# Mutating a minibinder against an AraC family ligand-binding domain

The target, an AraC family ligand binding domain-containing protein from Edwardsiella tarda (possibly one domain of it): MEHPLIAPHIAASRYGAIVIARTIEPTGRLAQKHSHSRGQLVCTFNGVMIIQLAEGAWLLLPRYLLWLPPHHPHCLQSPAQPATGIALYIRPRACIRLPRQPCILPLSSLLQVALQRALT

The starting 70-residue minibinder: PLVVRVTITVNGRTMDFVFLSAKSPEARELRRAIARLFGLSEEEEEEEEEDEEDEEDDEEFLRYLRRLAQ

Co-folded model of the target and the binder:
Amino acid sequence: MEHPLIAPHIAASRYGAIVIARTIEPTGRLAQKHSHSRGQLVCTFNGVMIIQLAEGAWLLLPRYLLWLPPHHPHCLQSPAQPATGIALYIRPRACIRLPRQPCILPLSSLLQVALQRALT
Amino acid sequence: PLVVRVTITVNGRTMDFVFLSAKSPEARELRRAIARLFGLSEEEEEEEEEDEEDEEDDEEFLRYLRRLAQ
């Protein structure tokens, strides 16, 4: 039995310029790799996430973001403890000027404030 | 609506979603923050929003999630 982090409809949905998802990633879960048209920013609040990419496994620590370009295959995994996090799904048109390869960046204060306002 | 909030429970797991229209202040703030995150400096000249296309996925999304909960 598999529990995908994000339902395919959310990731492929055209409703909303940006969709924010809050979820808990179960310990050791291995979902099938998936891809979607929206670009995605992933942040963990606590715990570490492993992101399985074709390029290898990437480690995401709290206070960092992972950028996943549109259509880039991935799956998310929490190795030791359930991890809580947030994902932003950005429609493809808004991703044109963003990097075409995955990267990790620090969570900026400006983005953190914008997220807090959107969630409340 | 500019902002739609949905809470869905699947297999005992609760997920919260916020759908932001391009017109919403929240989406504009996020887009600016994301642009700065990547070192992009841009005047905010955006196309018109395409809200009609966005609304079609809401019902299909809910139906799909209900099937997953079986």
């Amino acid at each position: 039995m598999e529990h995908p982090l994000i339902a395919p409809h959310i990731a492929a949905s055209r409703y909303g310029a940006i969709v924010i998802a809050r979820t808990i990633e179960p310990t050791g879960r291995l979902a099938q790799k998936h891809s979607h048209s929206r670009g995605q920013l992933v942040c963990t609040f606590n715990g570490v996430m492993i992101i399985q990419l074709a390029e290898g496994a990437w480690l995401l620590l709290p206070r960092y973001l992972l950028w996943l370009p549109p259509h880039h295959p991935h799956c998310l995994q929490s190795p030791a403890q359930p991890a809580t996090g947030i994902a932003l799904y950005i429609r493809p048109r808004a991703c044109i000027r963003l990097p075409r390869q995955p990267c990790i960046l620090p969570l900026s204060s400006l983005l953190q404030v914008a997220l807090q306002r959107a969630l409340t | 609506p500019l902002v739609v909030r949905v809470t869905i429970t699947v297999n005992g797991r609760t997920m919260d979603f916020v759908f932001l229209s391009a017109k919403s202040p929240e989406a504009r703030e996020l887009r600016r923050a994301i642009a700065r995150l990547f070192g992009l400096s841009e005047e905010e000249e955006e196309e018109e929003e395409e809200d009609e296309e966005d609304e079609e996925d809401d019902e299909e999304f809910l139906r799909y999630l209900r099937r997953l909960a079986q």

At the site, the binder's second strand paired with the target's backbone from Ala17 to Arg22. Its first helix lay on a hydrophobic surface including target Trp67, Leu105, Leu111 and Leu115, while an acidic stretch ran near target Arg14 and Arg97. All structures and binding outcomes here were computed, not measured.

Every mutation was in the binder, and each mutant was compared with the baseline, meaning the best design up to that point.

## Asn11 to Ser, Asp57 to Ile

Asn11 rested against target His3, and Asp57 had no stable contact. The variant was predicted to bind about as well as the baseline. Ser11 lost the histidine while Ile57 reached target Tyr15, possibly an even trade.

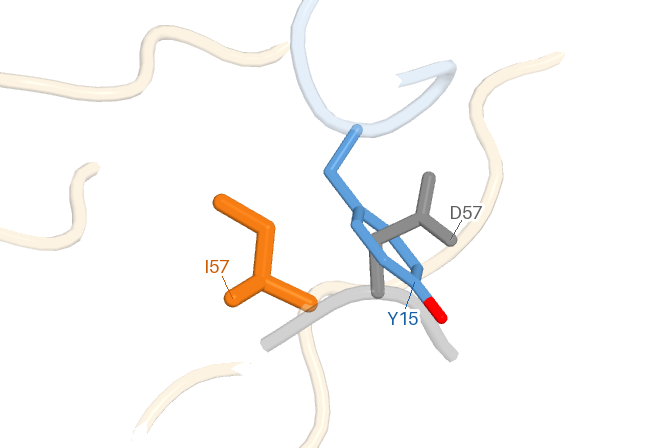
Asp57 to Ile near target Tyr15, with the old binder overlaid on the new pose (old side chain gray, new orange, target residues blue). Dashes in these pictures mark polar contacts in a single prediction; some don't hold up in repeat predictions, and the text doesn't count them.

## Glu53 to Asn, Leu65 to Met

Glu53 grazed target Arg14, and Leu65 had no lasting partner. The computed result was parity with the baseline. Asn53 held no contact and Met65 only brushed target Ile10, so little changed at the interface.

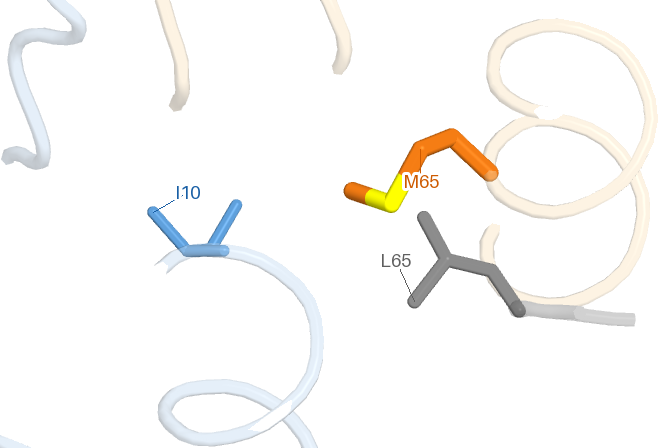
Leu65 to Met near target Ile10, with the old binder overlaid on the new pose.

## Arg13 to Lys, Glu50 to Tyr, Glu60 to Gln

Arg13 hydrogen-bonded to the backbone of target Ile24 and formed a salt bridge with target Glu25, close to the like-charged Arg29. Neither binder glutamate engaged the target. Carrying these mutations, the binder was expected to bind like the baseline. Lys13 kept only the salt bridge, suggesting the hydrogen bond was dispensable, and Tyr50 and Gln60 found no partners.

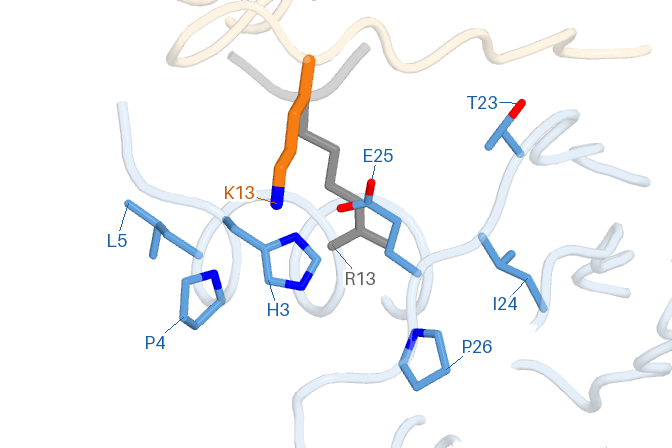
Arg13 to Lys beside target Ile24, Glu25 and Pro26.

## Glu26 to Lys, Glu42 to His, Glu55 to Asp

Glu26 lay against target Ala118, while Glu42 and Glu55 skimmed target Arg97 and Tyr15, respectively. This mutant was predicted to bind about equally well. Lys26 hydrogen-bonded to the backbone of target Arg117, Asp55 paired with target Arg91, and His42 had no stable contact. Exposed polar contacts compete with water, which may explain the lack of gain.

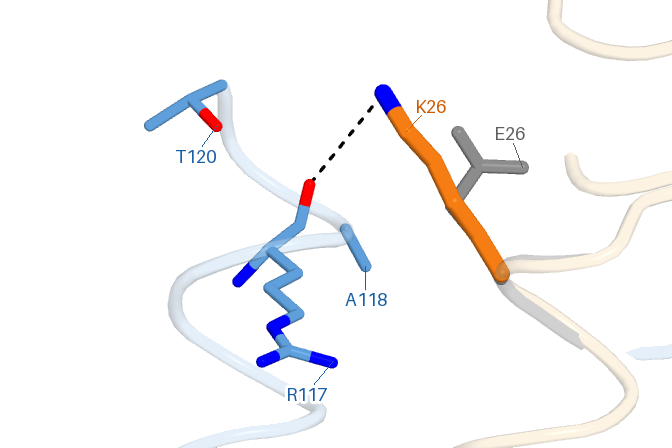
Glu26 to Lys beside target Arg117 and Ala118.

## Val10 to Arg, Glu48 to Met

Neither original residue held a steady contact. The modelled result was a gain in binding, and this mutant became the baseline.

Arg10 reached target His3 and Ile6 and hydrogen-bonded to the backbone of target Pro4. Met48 just grazed target Ala94, and binder Glu47 now formed a salt bridge with target Arg97. Arginine's reach or a less acidic second helix could have helped, but the two mutations were not tested separately.

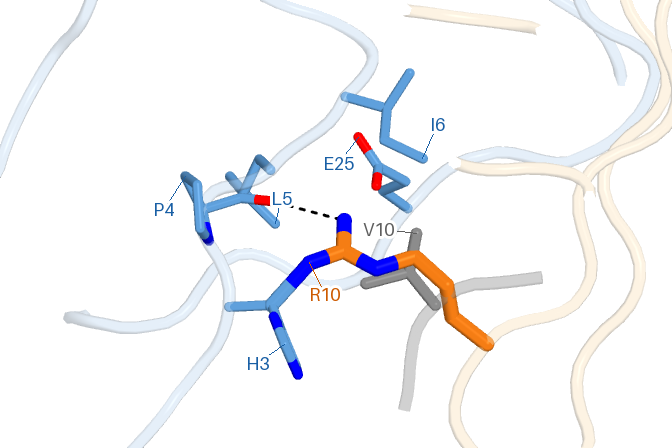
Val10 to Arg beside target His3, Pro4 and Ile6.

## Glu26 to Ile, Arg36 to Val, Glu50 to Val

Glu26 touched target Ala118 and Arg36 touched target Leu110. In the new baseline, Glu50 contacted target Ala94 and paired with target Arg91. With these mutations, predicted binding stayed about level. Ile26 and Val36 kept the same partners, while Val50 disengaged, so that salt bridge seemed expendable.

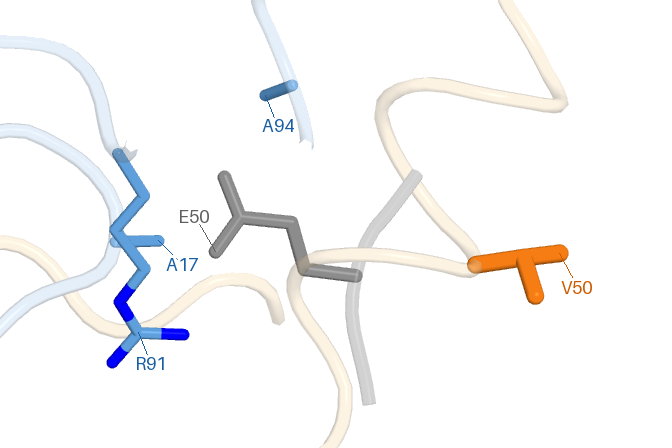
Glu50 to Val near target Arg91 and Ala94.

## Val18 to Tyr, Leu40 to Glu, Met48 to Trp

Val18 paired through its backbone with target Ile20, Leu40 leaned on target Arg97, and Met48 brushed target Ala94. The variant was predicted to bind about as well as the baseline.

Tyr18 added packing on target Ile20 and Leu119, Trp48 spread over target Ile18, Ile90 and Ala94, and Glu40 stayed on Arg97. Binder Arg5, Leu30 and Ile34 each lost a contact, so the added bulk may have cost as much as it brought.

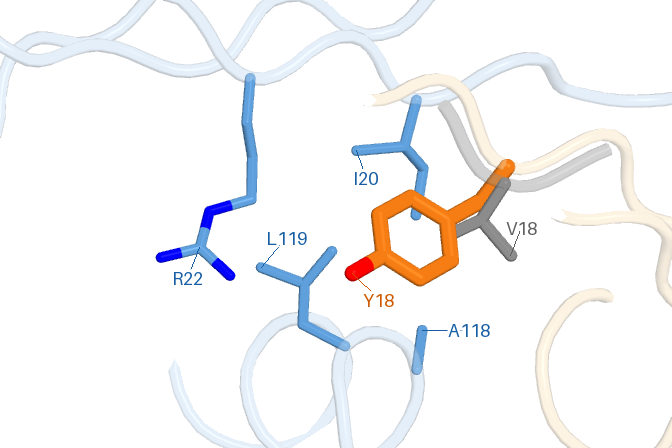
Val18 to Tyr near target Ile20 and Leu119.

## Asp16 to Glu, Lys23 to Arg

Asp16 held target Arg22 by backbone pairing, packing and a salt bridge, whereas Lys23 had no partner. Computed binding was on a par with the baseline. Glu16 reproduced the aspartate's contacts and Arg23 stayed free, as is plausible for such conservative swaps.

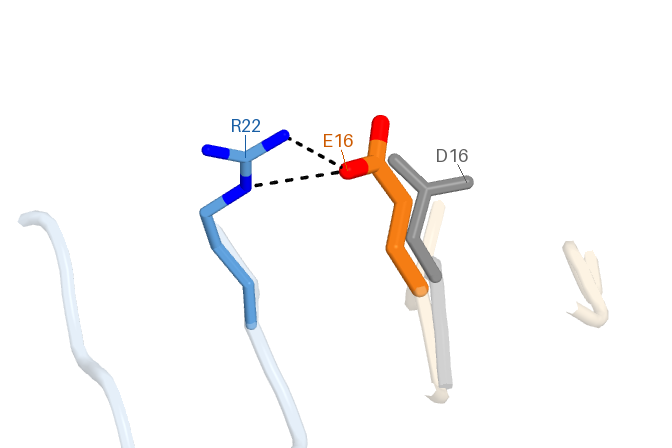
Asp16 to Glu beside target Arg22.

## Asp16 to Glu, Phe38 to Met, Asp51 to Leu

Asp16 engaged target Arg22, Phe38 sat against target Trp67, Leu98, Pro99 and Leu105, and Asp51 grazed target Arg91. Carrying all three mutations, the binder was predicted to bind better, and it became the baseline.

Glu16 and Met38 kept their predecessors' partners, and Leu51 packed on target Arg93. Binder Glu52 gained a backbone hydrogen bond to target Arg91, and binder Glu55 a salt bridge to target Arg14. Since Glu16 had brought no gain in the previous mutant, methionine's flexibility or leucine's fit along the arginine's aliphatic stem seemed likelier causes, though neither was isolated.

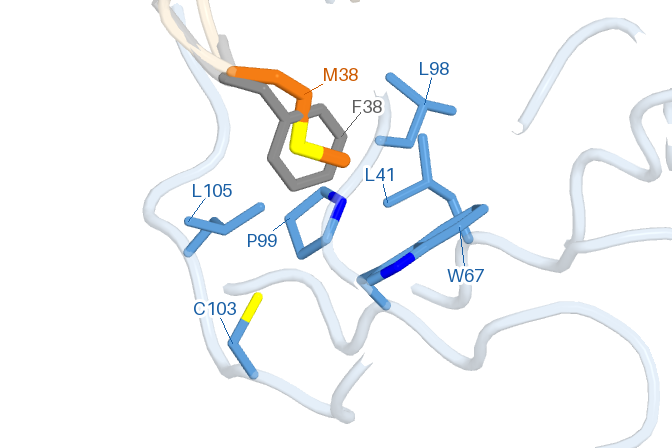
Phe38 to Met among target Trp67, Leu98, Pro99 and Leu105.

## Arg10 to Lys, Val18 to Asn, Leu51 to Gln

By now Arg10 had no stable contact. Val18 paired with target Ile20, and Leu51 lay on target Arg93. The variant was predicted to bind worse.

Lys10 touched target His3, Asn18 kept the pairing, and Gln51 hydrogen-bonded to Arg93, but binder Glu55 and Asp57 lost contacts with target Arg14, Tyr15 and Gly16. That loosened loop may have been responsible, as may asparagine's poor suitability for strands.

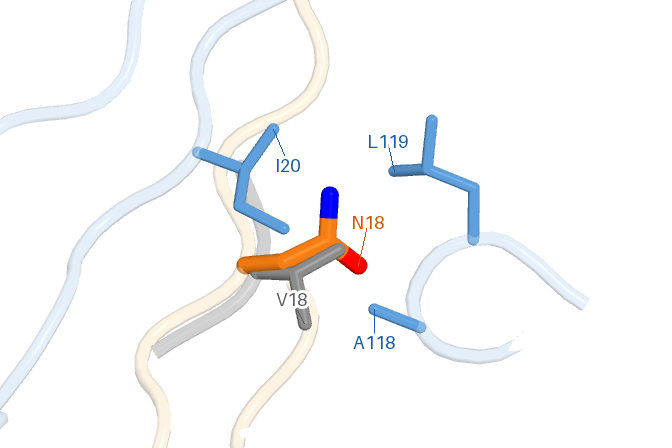
Val18 to Asn near target Ile20 and Leu119.

## Pro1 to Asn, Met48 to Gln, Glu59 to Phe

Pro1 and Glu59 both skimmed target Tyr15, and Met48 packed on target Ala94. The computed result was a large loss in binding.

Asn1 and Phe59 both engaged Tyr15, and Gln48 hydrogen-bonded to the Ala94 backbone, while binder Leu30, Glu47 and Glu52 lost packing. Position 48 may prefer a nonpolar side chain, but the contacts did not explain so large a drop.

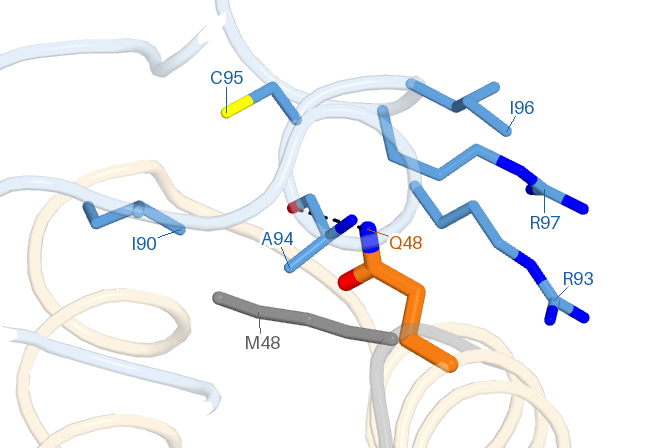
Met48 to Gln near target Ala94 and Arg97.

## Pro1 to Leu, Leu51 to Ile

Pro1 brushed target Tyr15, and Leu51 rested on target Arg93. With both replaced, the binder was expected to bind worse than the baseline.

Neither new residue held a contact, and binder Glu52, Asp54 and Glu55 lost polar links to target Arg91, Arg93 and Arg14, respectively. Isoleucine branches close to the backbone and suits helices less well than leucine, which may have unsettled this stretch.

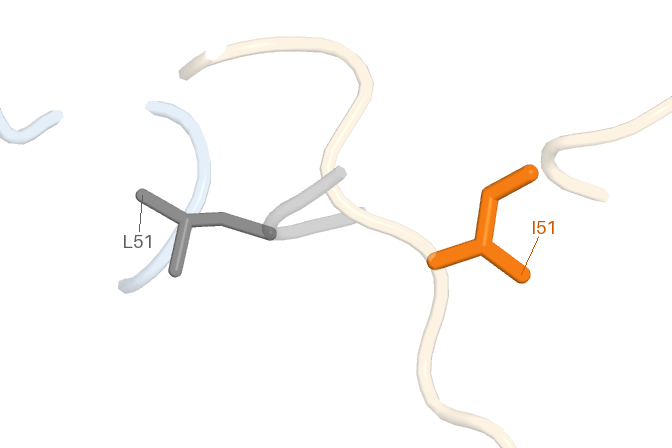
Leu51 to Ile, with the old binder overlaid on the new pose and no target residue near enough to draw.

## Arg5 to Lys, Leu40 to Gln

Arg5 hydrogen-bonded to the backbone of target Ala118, and Leu40 packed on target Arg97 and Leu98. This variant was predicted to bind worse.

Lys5 switched to the backbone of target Thr120, Gln40 kept only glancing contact, and binder Glu47 and Glu52 lost contacts. Reduced packing may have contributed, but polarity at position 40 was not a sufficient explanation, since glutamate had been tolerated there earlier.

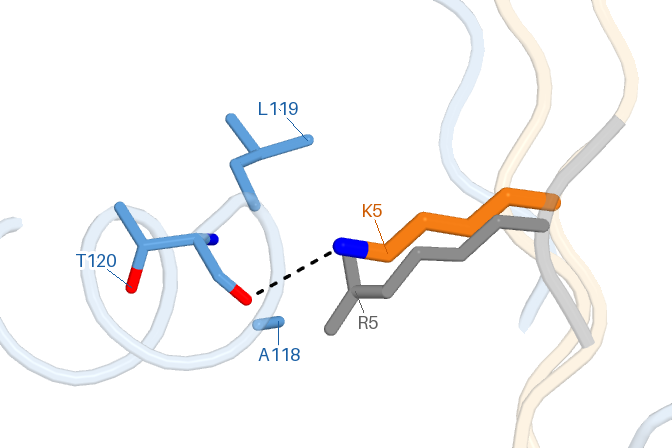
Arg5 to Lys near target Ala118 and Thr120.

## Glu16 to Asp, Phe17 to Gln

Glu16 engaged target Arg22, and Phe17 covered target Ile6, Ile10 and Ala21. The modelled outcome was far weaker binding than the baseline.

Asp16 kept only its backbone pairing, Gln17 lost Ile6, and binder Phe19 lost Ile10. Aspartate had served at position 16 in earlier baselines, so the likelier cause was a polar amide replacing a ring on a hydrophobic patch.

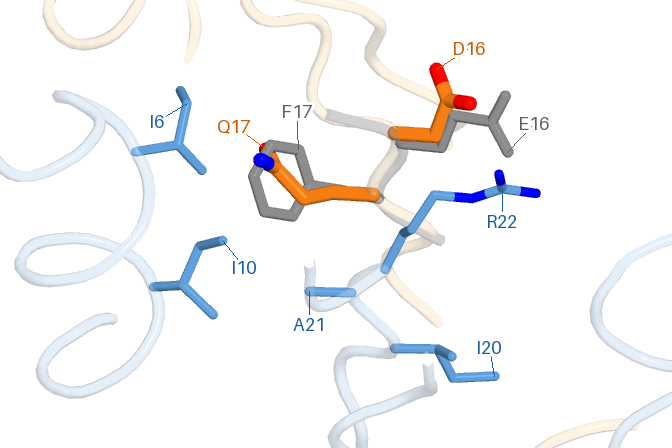
Phe17 to Gln and Glu16 to Asp near target Ile6, Ile10, Ala21 and Arg22.

## Arg13 to Leu, Glu16 to Gln

Arg13 now merely sat near the like-charged target Arg29, while Glu16 had its salt bridge to target Arg22. Carrying both mutations, the binder was predicted to bind like the baseline. Leu13 grazed target His3 and Ile24, and Gln16 kept the pairing and packing without the charge. Either the salt bridge mattered little or relief of repulsion offset its loss.

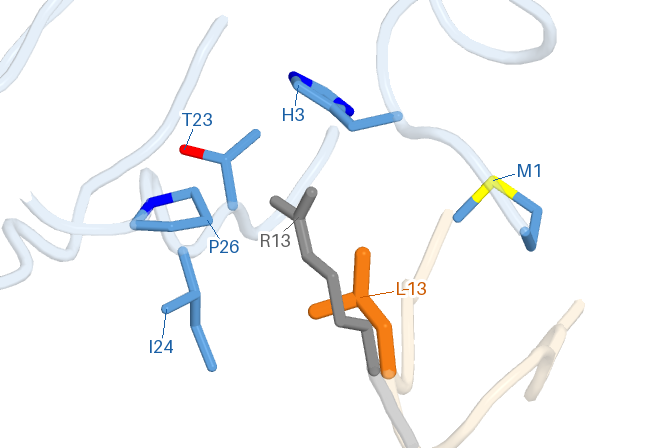
Arg13 to Leu near target His3 and Ile24.

## Glu55 to Asp, Leu68 to Phe

Glu55 formed a salt bridge with target Arg14 and a backbone hydrogen bond with target Arg91. Leu68 brushed target Ile6. The variant was predicted to bind worse.

Phe68 packed on Ile6, but Asp55 only skimmed target Arg93, and binder Asp54 and Asp57 lost their salt bridges. Aspartate had been tolerated before Glu55 made these contacts, so its shorter reach may have mattered only once they had formed.

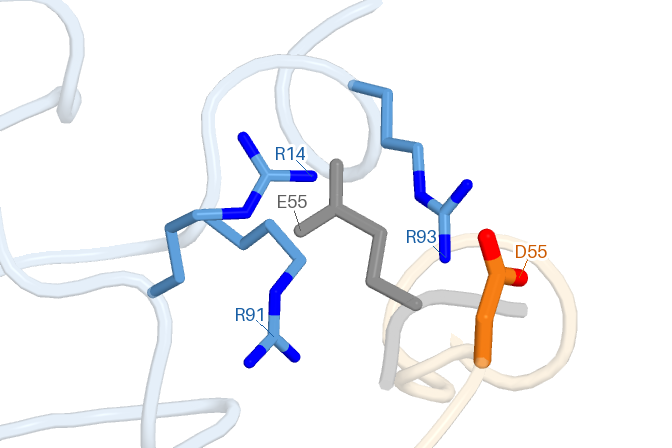
Glu55 to Asp near target Arg14, Arg91 and Arg93.

## Phe17 to Ile, Ala33 to Val

Phe17 lay on target Ile6, Ile10 and Ala21, and Ala33 on target Leu110 and Leu111. The computed result was a loss in binding.

Ile17 retained only Ile10, so hydrophobicity alone probably could not replace the ring. Val33 kept both leucines, but nearby binder Leu30 and Arg36 lost contacts, possibly through crowding.

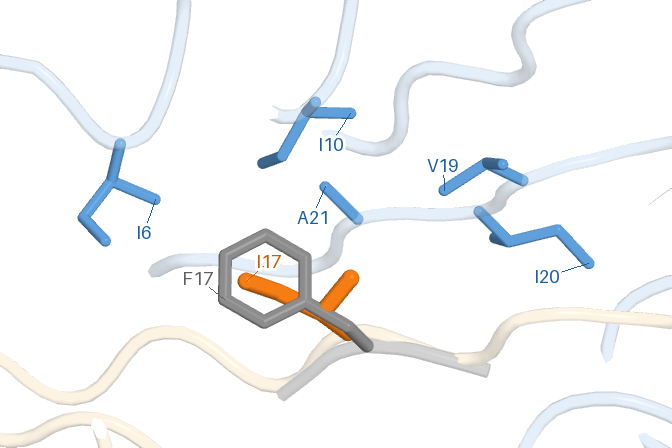
Phe17 to Ile near target Ile6, Ile10 and Ala21.

## Arg13 to Lys, Phe17 to Tyr, Asp57 to Glu

Arg13 sat near target Arg29, and Phe17 covered its hydrophobic patch. Asp57 packed on target Tyr15, hydrogen-bonded to the backbone of target Gly16 and paired with target Arg91. With these mutations, the binder was expected to bind worse.

Lys13 grazed target Ile24, Tyr17 kept all the ring's partners, and Glu57 retained only Tyr15. The lost polar links or a partly buried tyrosine hydroxyl could each account for the decline.

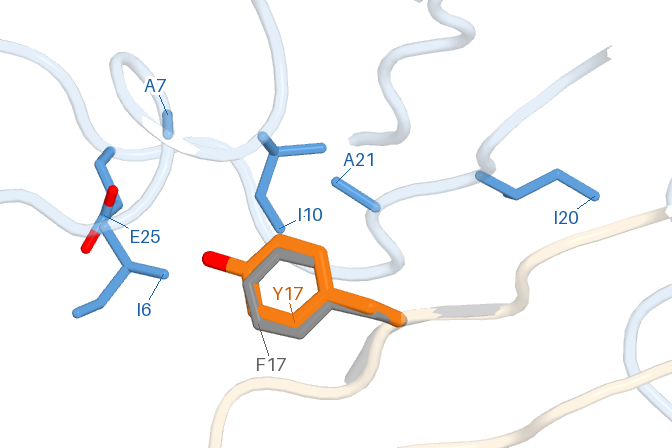
Phe17 to Tyr among target Ile6, Ile10 and Ala21.

## The final design

The best design overall: PLVVRVTITRNGRTMEFVFLSAKSPEARELRRAIARLMGLSEEEEEEMEELEEDEEDDEEFLRYLRRLAQ

It carried Val10 to Arg, Asp16 to Glu, Phe38 to Met, Glu48 to Met and Asp51 to Leu. It was predicted to bind far better than the start, with a confidently modelled interface.

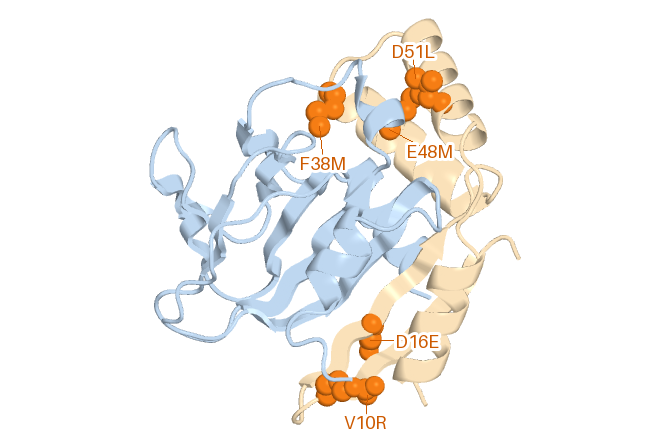
The final complex, with the target pale blue, the binder pale orange and side chains that differ from the start as orange spheres.

## What this target wants

The predictions favored a strand that paired binder positions 16, 18 and 20 with the target's backbone, with Phe17 and Phe19 covering the patch around target Ile10. Every mutant replacing Phe17 fell back, although each had other mutations too. On the first helix, the favored design placed nonpolar Leu30, Ala33, Ile34, Leu37 and Met38 against the target's hydrophobic face.

Around target Arg14, Arg91, Arg93 and Arg97, the predictions favored a mixture: nonpolar Met48 and Leu51 for packing, and acidic Glu47, Asp54, Glu55 and Asp57 for salt bridges. Binder positions 13, 16, 26, 36 and 50 appeared more forgiving.

The changes to avoid, judging from these combined mutants, were a polar or smaller residue at 17, asparagine at 18, glutamine at 48, glutamine or isoleucine at 51, and altered side-chain lengths at 55 and 57 once their salt bridges had formed. Extra contacts alone often brought no predicted gain.